# Reading an antibody interface with aconitate hydratase

The starting design is an antibody Fv that sits across a mostly helical face of aconitate hydratase from Bacillales. Its heavy chain (HC) covers a mix of hydrophobic and charged residues, while its light chain (LC) lies along a lysine-rich stretch. All structures and binding outcomes here are computed predictions, not measurements.

Target sequence: MIHCSDRQFVHELIVFELAIRTLKYDFSLLPTFKMHRFYAHMLEQFVESLRIEYAICKKLLAKKGIRLAQFVKVDAYFCDVRLVTAGEELTIRYANQALKIAVEELLFKKLKNESLFPKKHL

Starting design: VH: QVELVQSGAEVKKPGESLKISCKGSGYTFTFRSIGWVRQAPGKGLEWMGIINPGNSNTRYSPSFQGQVTISADKSISTAYLQWSSLKASDTAMYYCATPEDYYLDLAYWGQGTLVTVSS VL: DIALTQPASVSGSPGQSITISCTGTSSDIQSDDSVSWYQQHPGKAPKLMIYDNSRRASGVSNRFSGSKSGNTASLTISGLQAEDEADYYCSSIEFYKLTYVFGGGTKLTVL

Predicted starting complex, target first:
């Protein structure tokens, strides 16, 4: 069972992992684009911070005995996220579109908070 | 398969410069940082520093700050460790290492580069 | 600044279980720090055995287990075998700086 106070961290862990997976997939497609070097540079700016935040979130949940085991495709609309807690498996069903929106919101938040250009002009 | 292949062993004299390399393959090179680890003969592992090849951000252990230069050329998927003036105390085995996609622990290691510095 | 202390050596007989400890400094150690364990045979590169305190790396025997209590991590090897004779290093990561620390290493001898 996952306590209310931990549900947000579980959600964040799921969204961080999907963000990393999504960037890996999209990065693999970039060579087919004419401006692929520019797009690659933009994506590369987010990867380290996502990995660090994922590691921190994973550590916090591991302290509570919770880890993410697997994403399982159910159909075109849903996936199951399997977790291990207290030696038992728990499954959370997500709408695929809800996860996509959450990943997009995370990436837009990071874009707003990370400068692609120097901030100082002296 | 993720693979890190390092340059060959080096025999040098004090005061000479040196640049050794670590070429990564089987993964997206700019998505994983590359670290360097020293092991002096008969001694333990010492973390020297790490570079993010995607943005060139580099972090050094305090013990190695200013002693070496870590760099990368993402166009050839290669990281470098460099000395401007070698000392006999730089005699060691040098490893490059990189994490998995989903954790930061150093999952993959190069075969090592032995650097011998003697007069 | 984090320092990791390991015993210089441990020994055991084939079939025994042995434990290698890794203790951080009390002033700088967080109970939340993730510890990993590396095995190194003579002349070979280190191999990641355990990460996130207790997770086995791919292809690592279930004879190897890790745990952490407070600022002390432990690597336990059950059913000790001759090929387990190696040096073992614990490691910790400072996540916000993305910096690494290794323990001094423990030589395991199989008698």
């Amino acid at each position: 069972m996952i306590h209310c106070s931990d549900r947000q961290f579980v959600h964040e862990l799921i969204v961080f992992e999907l963000a990393i997976r999504t960037l890996k997939y999209d990065f693999s497609l970039l060579p087919t684009f004419k401006m692929h070097r520019f797009y690659a540079h933009m994506l590369e700016q987010f990867v380290e911070s996502l990995r660090i935040e994922y590691a921190i979130c994973k550590k916090l949940l591991a302290k509570k005995g919770i880890r993410l085991a697997q994403f399982v495709k159910v159909d075109a609309y849903f996936c199951d996220v399997r977790l291990v807690t207290a030696g038992e498996e728990l499954t959370i069903r997500y709408a695929n579109q809800a996860l996509k929106i959450a990943v997009e919101e995370l990436l837009f938040k990071k874009l707003k908070n990370e400068s692609l250009f120097p901030k100082k002009h002296l | 398969q993720v693979e890190l292949v390092q340059s060959g062993a080096e025999v040098k004299k004090p005061g000479e410069s040196l640049k050794i390399s670590c070429k990564g393959s089987g993964y997206t090179f700019t998505f994983r940082s590359i670290g360097w680890v020293r092991q002096a003969p008969g001694k333990g592992l010492e973390w020297m520093g790490i570079i993010n090849p995607g943005n060139s951000n580099t972090r050094y252990s305090p013990s190695f700050q200013g002693q070496v230069t870590i760099s990368a050329d993402k166009s050839i998927s290669t990281a470098y460790l460099q000395w401007s003036s070698l000392k006999a105390s730089d005699t060691a085995m040098y490893y490059c290492a990189t994490p998995e996609d989903y954790y930061l622990d150093l999952a993959y290691w190069g075969q090592g580069t032995l650097v011998t510095v003697s007069s | 600044d984090i320092a990791l202390t390991q015993p210089a050596s441990v020994s055991g007989s084939p079939g025994q279980s042995i434990t290698i400890s890794c203790t951080g400094t009390s002033s700088d150690i967080q109970s939340d720090d993730s510890v990993s364990w590396y095995q190194q045979h003579p002349g070979k590169a280190p191999k990641l055995m355990i990460y996130d305190n207790s997770r086995r790396a791919s292809g690592v025997s279930n004879r190897f287990s890790g745990s952490k209590s407070g600022n002390t991590a432990s690597l336990t090897i059950s059913g000790l075998q001759a090929e387990d004779e190696a040096d073992y290093y614990c490691s910790s990561i400072e996540f916000y700086k993305l910096t690494y620390v290794f323990g001094g290493g423990t030589k395991l001898t199989v008698l």

Numbering runs sequentially along each chain rather than following an antibody scheme, and residues without an HC or LC prefix belong to the target. HC F31 nestles among L23, K24, F27 and V47, CDR-H2 faces E48, and CDR-H3 reaches R51 and Y54. The light chain meets I56, K58, K59 and K63. Each round is compared with the template, the best design so far.

## Round 1: LC N53→D

Going by predicted binding, is LC N53→D something I'd regret ordering?

Result: No, it is predicted to improve binding.

The asparagine, in CDR-L2, has no stable contact with the target. Aspartate is nearly the same size but negatively charged, and it forms a salt bridge with K59, the likely source of the gain. Among other shifts, LC S31 gains a hydrogen bond to K63 and HC D101 loses its salt bridge with R51. The mutation joins the template.

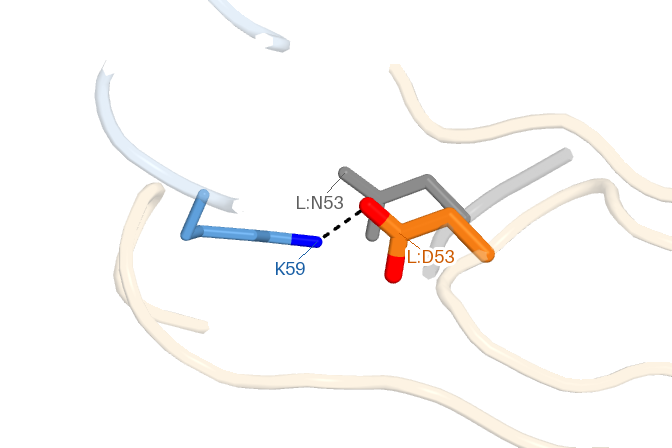
LC N53→D beside target K59, with the old side chain gray, the new one orange and the target blue. In every panel, a dashed line is a polar contact in that particular model; the description keeps to bonds found in a majority of the models.

## Round 2: HC Y102→F

Judge the HC Y102→F variant: does modelled binding drop?

Result: Yes, it is predicted to drop sharply.

This CDR-H3 tyrosine rests against E17, I20, R21 and Y54, and its backbone hydrogen-bonds to K58. With phenylalanine, the antibody cannot be placed reliably on the target. Only a hydroxyl is removed, and the contacts don't explain so large a loss.

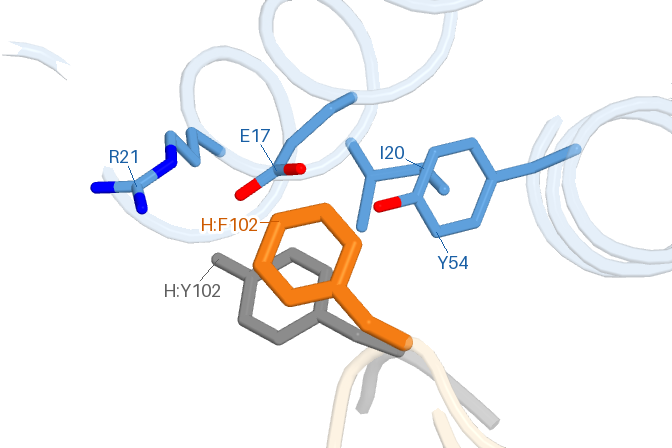
HC Y102→F laid onto the template's pose, near target E17, I20, R21 and Y54.

## Round 3: LC D52→Q

What's the verdict on LC D52→Q?

Result: Unfavourable, with much weaker predicted binding.

The CDR-L2 aspartate forms a salt bridge with K58. Glutamine is polar but neutral, and the variant finds no convincing binding position, which suggests that the charge matters.

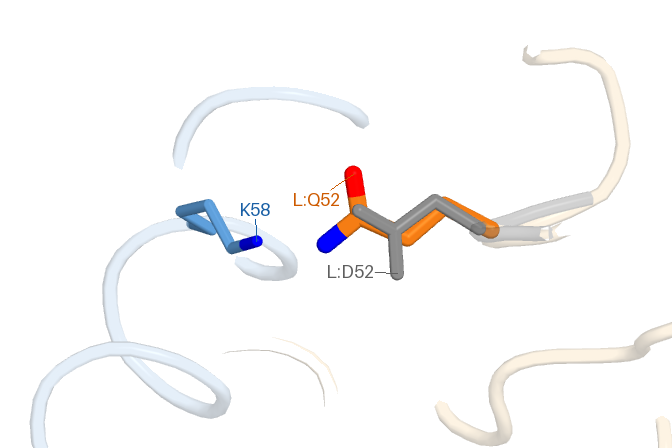
LC D52→Q laid onto the template's pose, beside target K58.

## Round 4: LC D52→W

Would ordering LC D52→W be expected to give me a better binder than I have now?

Result: No, the prediction is a far worse binder.

Tryptophan also removes the charge that pairs with K58, and it adds a bulky ring. The placement is again uncertain. With such different replacements faring alike, the missing salt bridge is the simplest explanation.

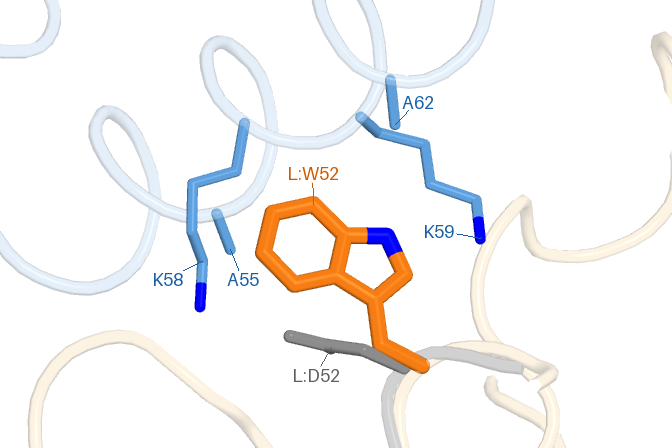
LC D52→W overlaid on the template's pose, with target A55, K58, K59 and A62.

## Round 5: HC S33→D

Is the HC S33→D variant predicted to bind more strongly?

Result: No, it is predicted to bind far more weakly.

In the template, this CDR-H1 serine hydrogen-bonds to E48. Aspartate would put a negative charge beside that glutamate. Repulsion is a plausible cause, though the variant yields no dependable structure to check.

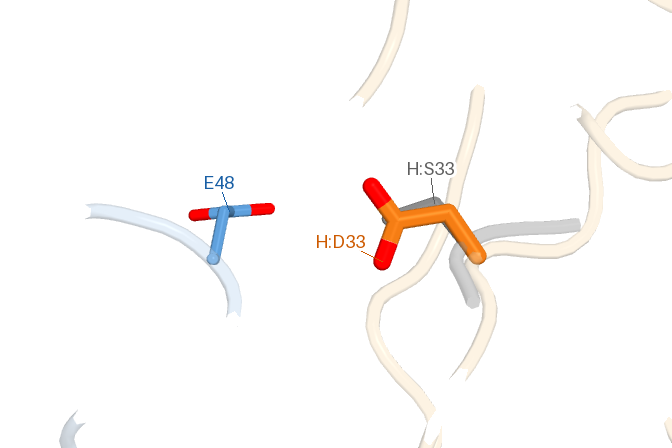
HC S33→D overlaid on the template's pose, next to target E48.

## Round 6: HC R32→Y

What happens to predicted binding when the antibody carries HC R32→Y?

Result: Binding is expected to deteriorate.

The CDR-H1 arginine only grazes R51, whereas tyrosine lies against it. Removing a positive charge here looks sensible, but HC Y102 loses touch with R21 and LC S31 lets go of K63. Those losses may outweigh the gains, which include a hydrogen bond from HC N52 to E48.

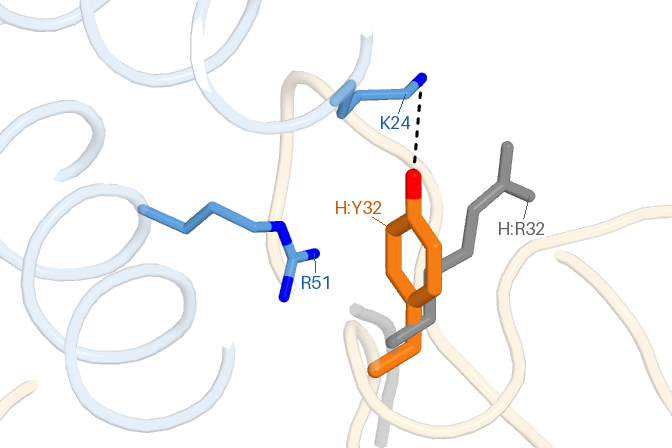
HC R32→Y with target K24 and R51.

## Round 7: HC F31→V

Would the prediction make me regret ordering HC F31→V?

Result: Probably; computed binding gets much worse.

The phenylalanine ring in CDR-H1 fits against L23, K24, F27 and V47. Valine is hydrophobic too, but probably too short to fill that patch, and no trustworthy complex emerges.

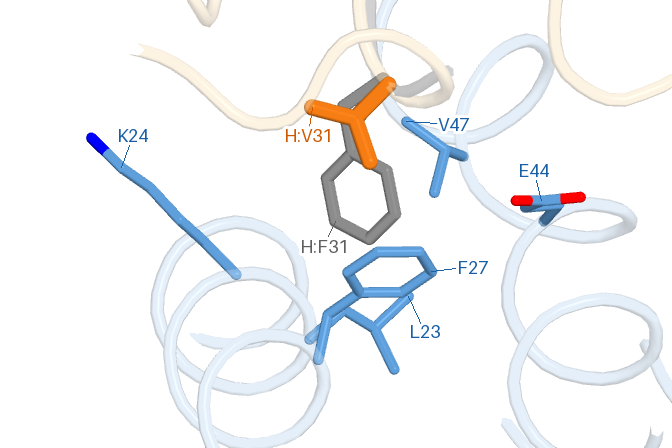
HC F31→V laid onto the template's pose, among target L23, K24, F27, E44 and V47.

## Round 8: HC T30→K and HC Y102→F

Judge HC T30→K together with HC Y102→F: does modelled binding drop?

Result: Yes, it is predicted to fall steeply.

The CDR-H1 threonine hydrogen-bonds to E44. Lysine could in principle pair with that glutamate, but the variant's position is too uncertain to tell. HC Y102→F alone already fares badly on this template, so the lysine's own effect is unknown.

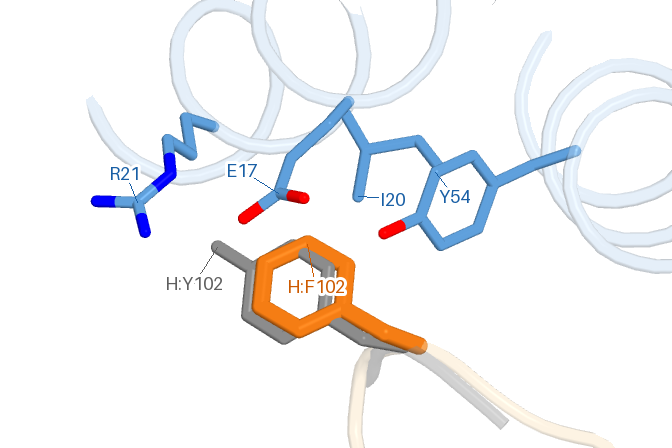
HC Y102→F overlaid on the template's pose, with target E17, I20, R21 and Y54.

## Round 9: LC Y96→R

What's the verdict on LC Y96→R?

Result: Favourable: predicted binding improves greatly.

The CDR-L3 tyrosine leans on I56. Arginine's long side chain keeps that contact and adds a salt bridge with E53, which plausibly drives the gain. Elsewhere, HC N52 picks up a hydrogen bond to E48, and LC L98 loses contact with I52. The template now carries LC N53→D and LC Y96→R.

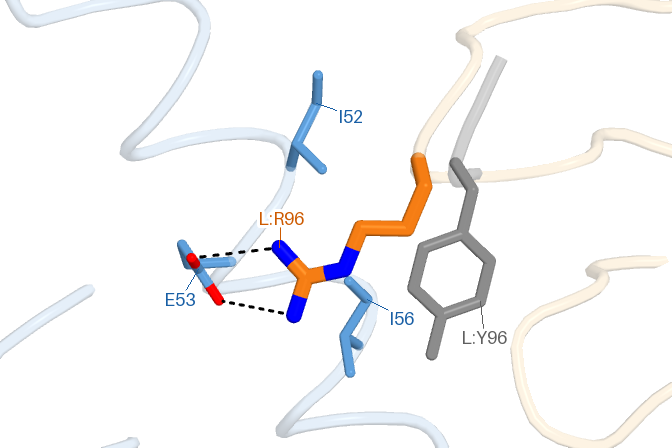
LC Y96→R with target I52, E53 and I56.

## Round 10: LC S31→D

Would ordering LC S31→D give me a better predicted binder?

Result: No, it is modelled as roughly equivalent.

In the current template, this CDR-L1 serine only brushes K59 and K63. Aspartate settles against K63 and forms a salt bridge, but perhaps the cost of shedding water cancels the benefit. The serine stays.

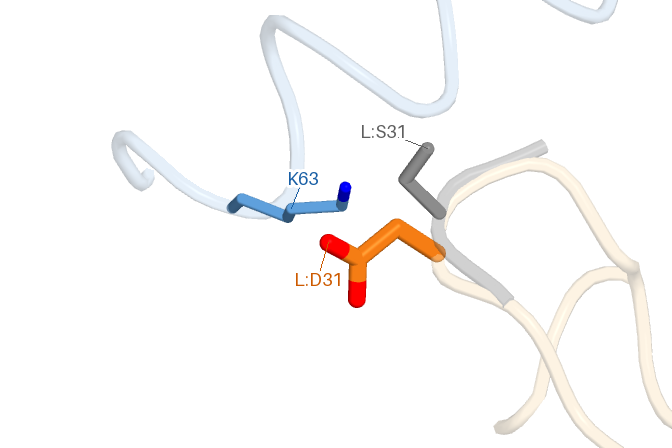
LC S31→D beside target K63.

## Round 11: HC N52→G

Is the HC N52→G variant predicted to bind more strongly?

Result: No, its computed binding is far weaker.

The CDR-H2 asparagine sits against E48 and hydrogen-bonds to it. Glycine hardly reaches E48, and HC S33 loses its hydrogen bond there too. Having no side chain probably leaves a gap and loosens the loop.

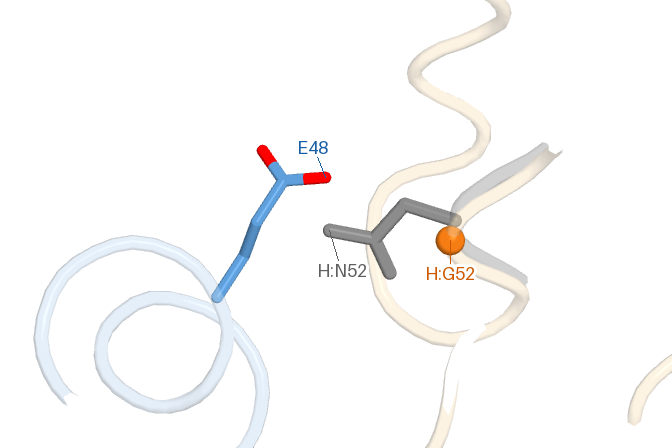
HC N52→G beside target E48.

## Round 12: HC Y102→A

What happens to predicted binding with HC Y102→A?

Result: Binding is expected to weaken.

Alanine keeps the backbone hydrogen bond to K58 but gives up the ring's contacts with E17, I20, R21 and Y54. That lost surface likely accounts for the decline.

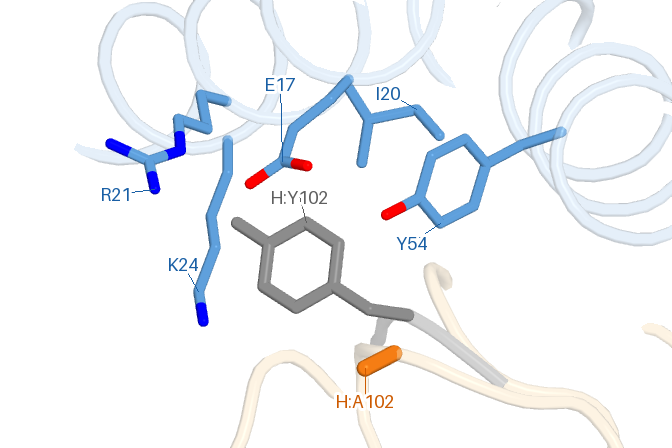
HC Y102→A with target E17, I20, R21, K24 and Y54.

## Round 13: HC N52→H

On predicted binding, is HC N52→H something I'd regret ordering?

Result: Not really; modelled binding is about unchanged.

Histidine lies against V47 and E48. The hydrogen bonds to E48 from HC N52 and HC S33 disappear, while HC N55 and HC N57 form new ones. Unlike glycine, histidine still fills the space, and its neighbours seem to compensate. The template keeps asparagine.

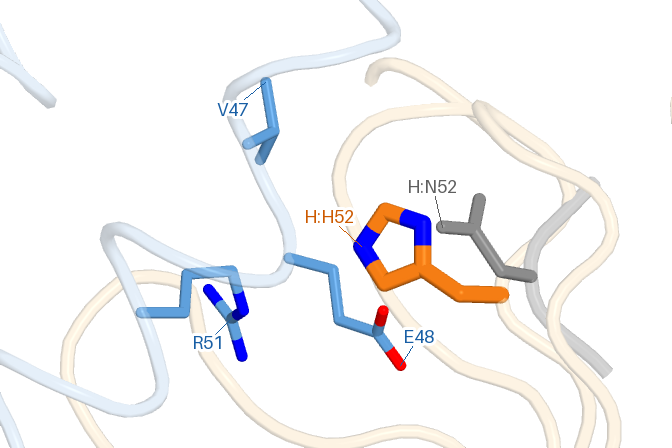
HC N52→H with target V47, E48 and R51.

## Round 14: HC P99→E and HC Y102→F

Judge HC P99→E together with HC Y102→F: does modelled binding drop?

Result: No, it is predicted to climb.

In CDR-H3, proline makes only glancing contact with R51, whereas glutamate forms a salt bridge with it. Phenylalanine retains the tyrosine's contacts. Among other shifts, the HC F31 backbone gains a hydrogen bond to R51, and HC R32 comes near the like-charged K24.

HC Y102→F fares badly on the earlier template, so its effect seems to depend on context. Neither mutation is tested alone on this one, so they share the credit, and both are kept.

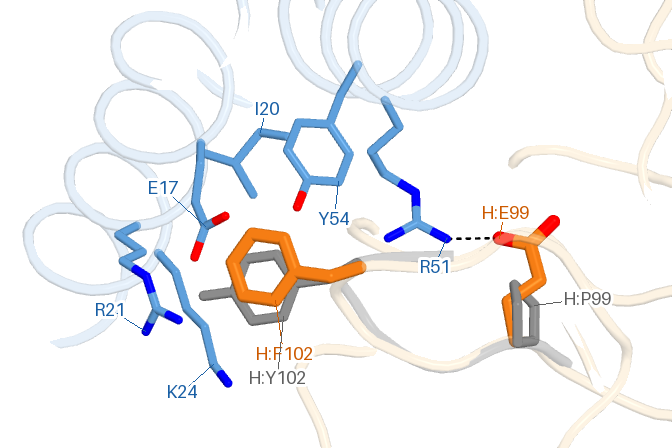
HC P99→E and HC Y102→F with target E17, I20, R21, K24, R51 and Y54.

## What this target wants

The best design in the series carries LC N53→D, LC Y96→R, HC P99→E and HC Y102→F. It is predicted to bind far better than the start, with a confidently modelled interface.

Final design: VH: QVELVQSGAEVKKPGESLKISCKGSGYTFTFRSIGWVRQAPGKGLEWMGIINPGNSNTRYSPSFQGQVTISADKSISTAYLQWSSLKASDTAMYYCATEEDFYLDLAYWGQGTLVTVSS VL: DIALTQPASVSGSPGQSITISCTGTSSDIQSDDSVSWYQQHPGKAPKLMIYDDSRRASGVSNRFSGSKSGNTASLTISGLQAEDEADYYCSSIEFRKLTYVFGGGTKLTVL

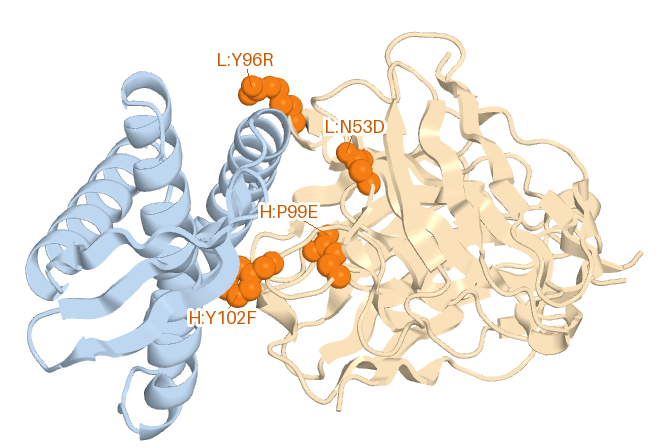
The final complex, with the target pale blue, the binder pale orange and side chains that differ from the start as orange spheres.

The predictions favour acidic side chains facing the target's basic residues: LC D52 at K58, LC D53 at K59 and, as part of a paired change, HC E99 at R51. An extra acid facing K63 brings no clear gain. They also favour arginine at LC 96, against I56, although its salt bridge with E53 is absent from the final model.

For shape, they favour aromatic rings at HC 31 and HC 102, with phenylalanine at the latter working only in the final combination. Near E48, they prefer serine over aspartate at HC 33, and asparagine or histidine at HC 52.

The changes they disfavour are shrinking those rings, removing the charge at LC 52, putting glycine at HC 52 and swapping HC R32 for tyrosine.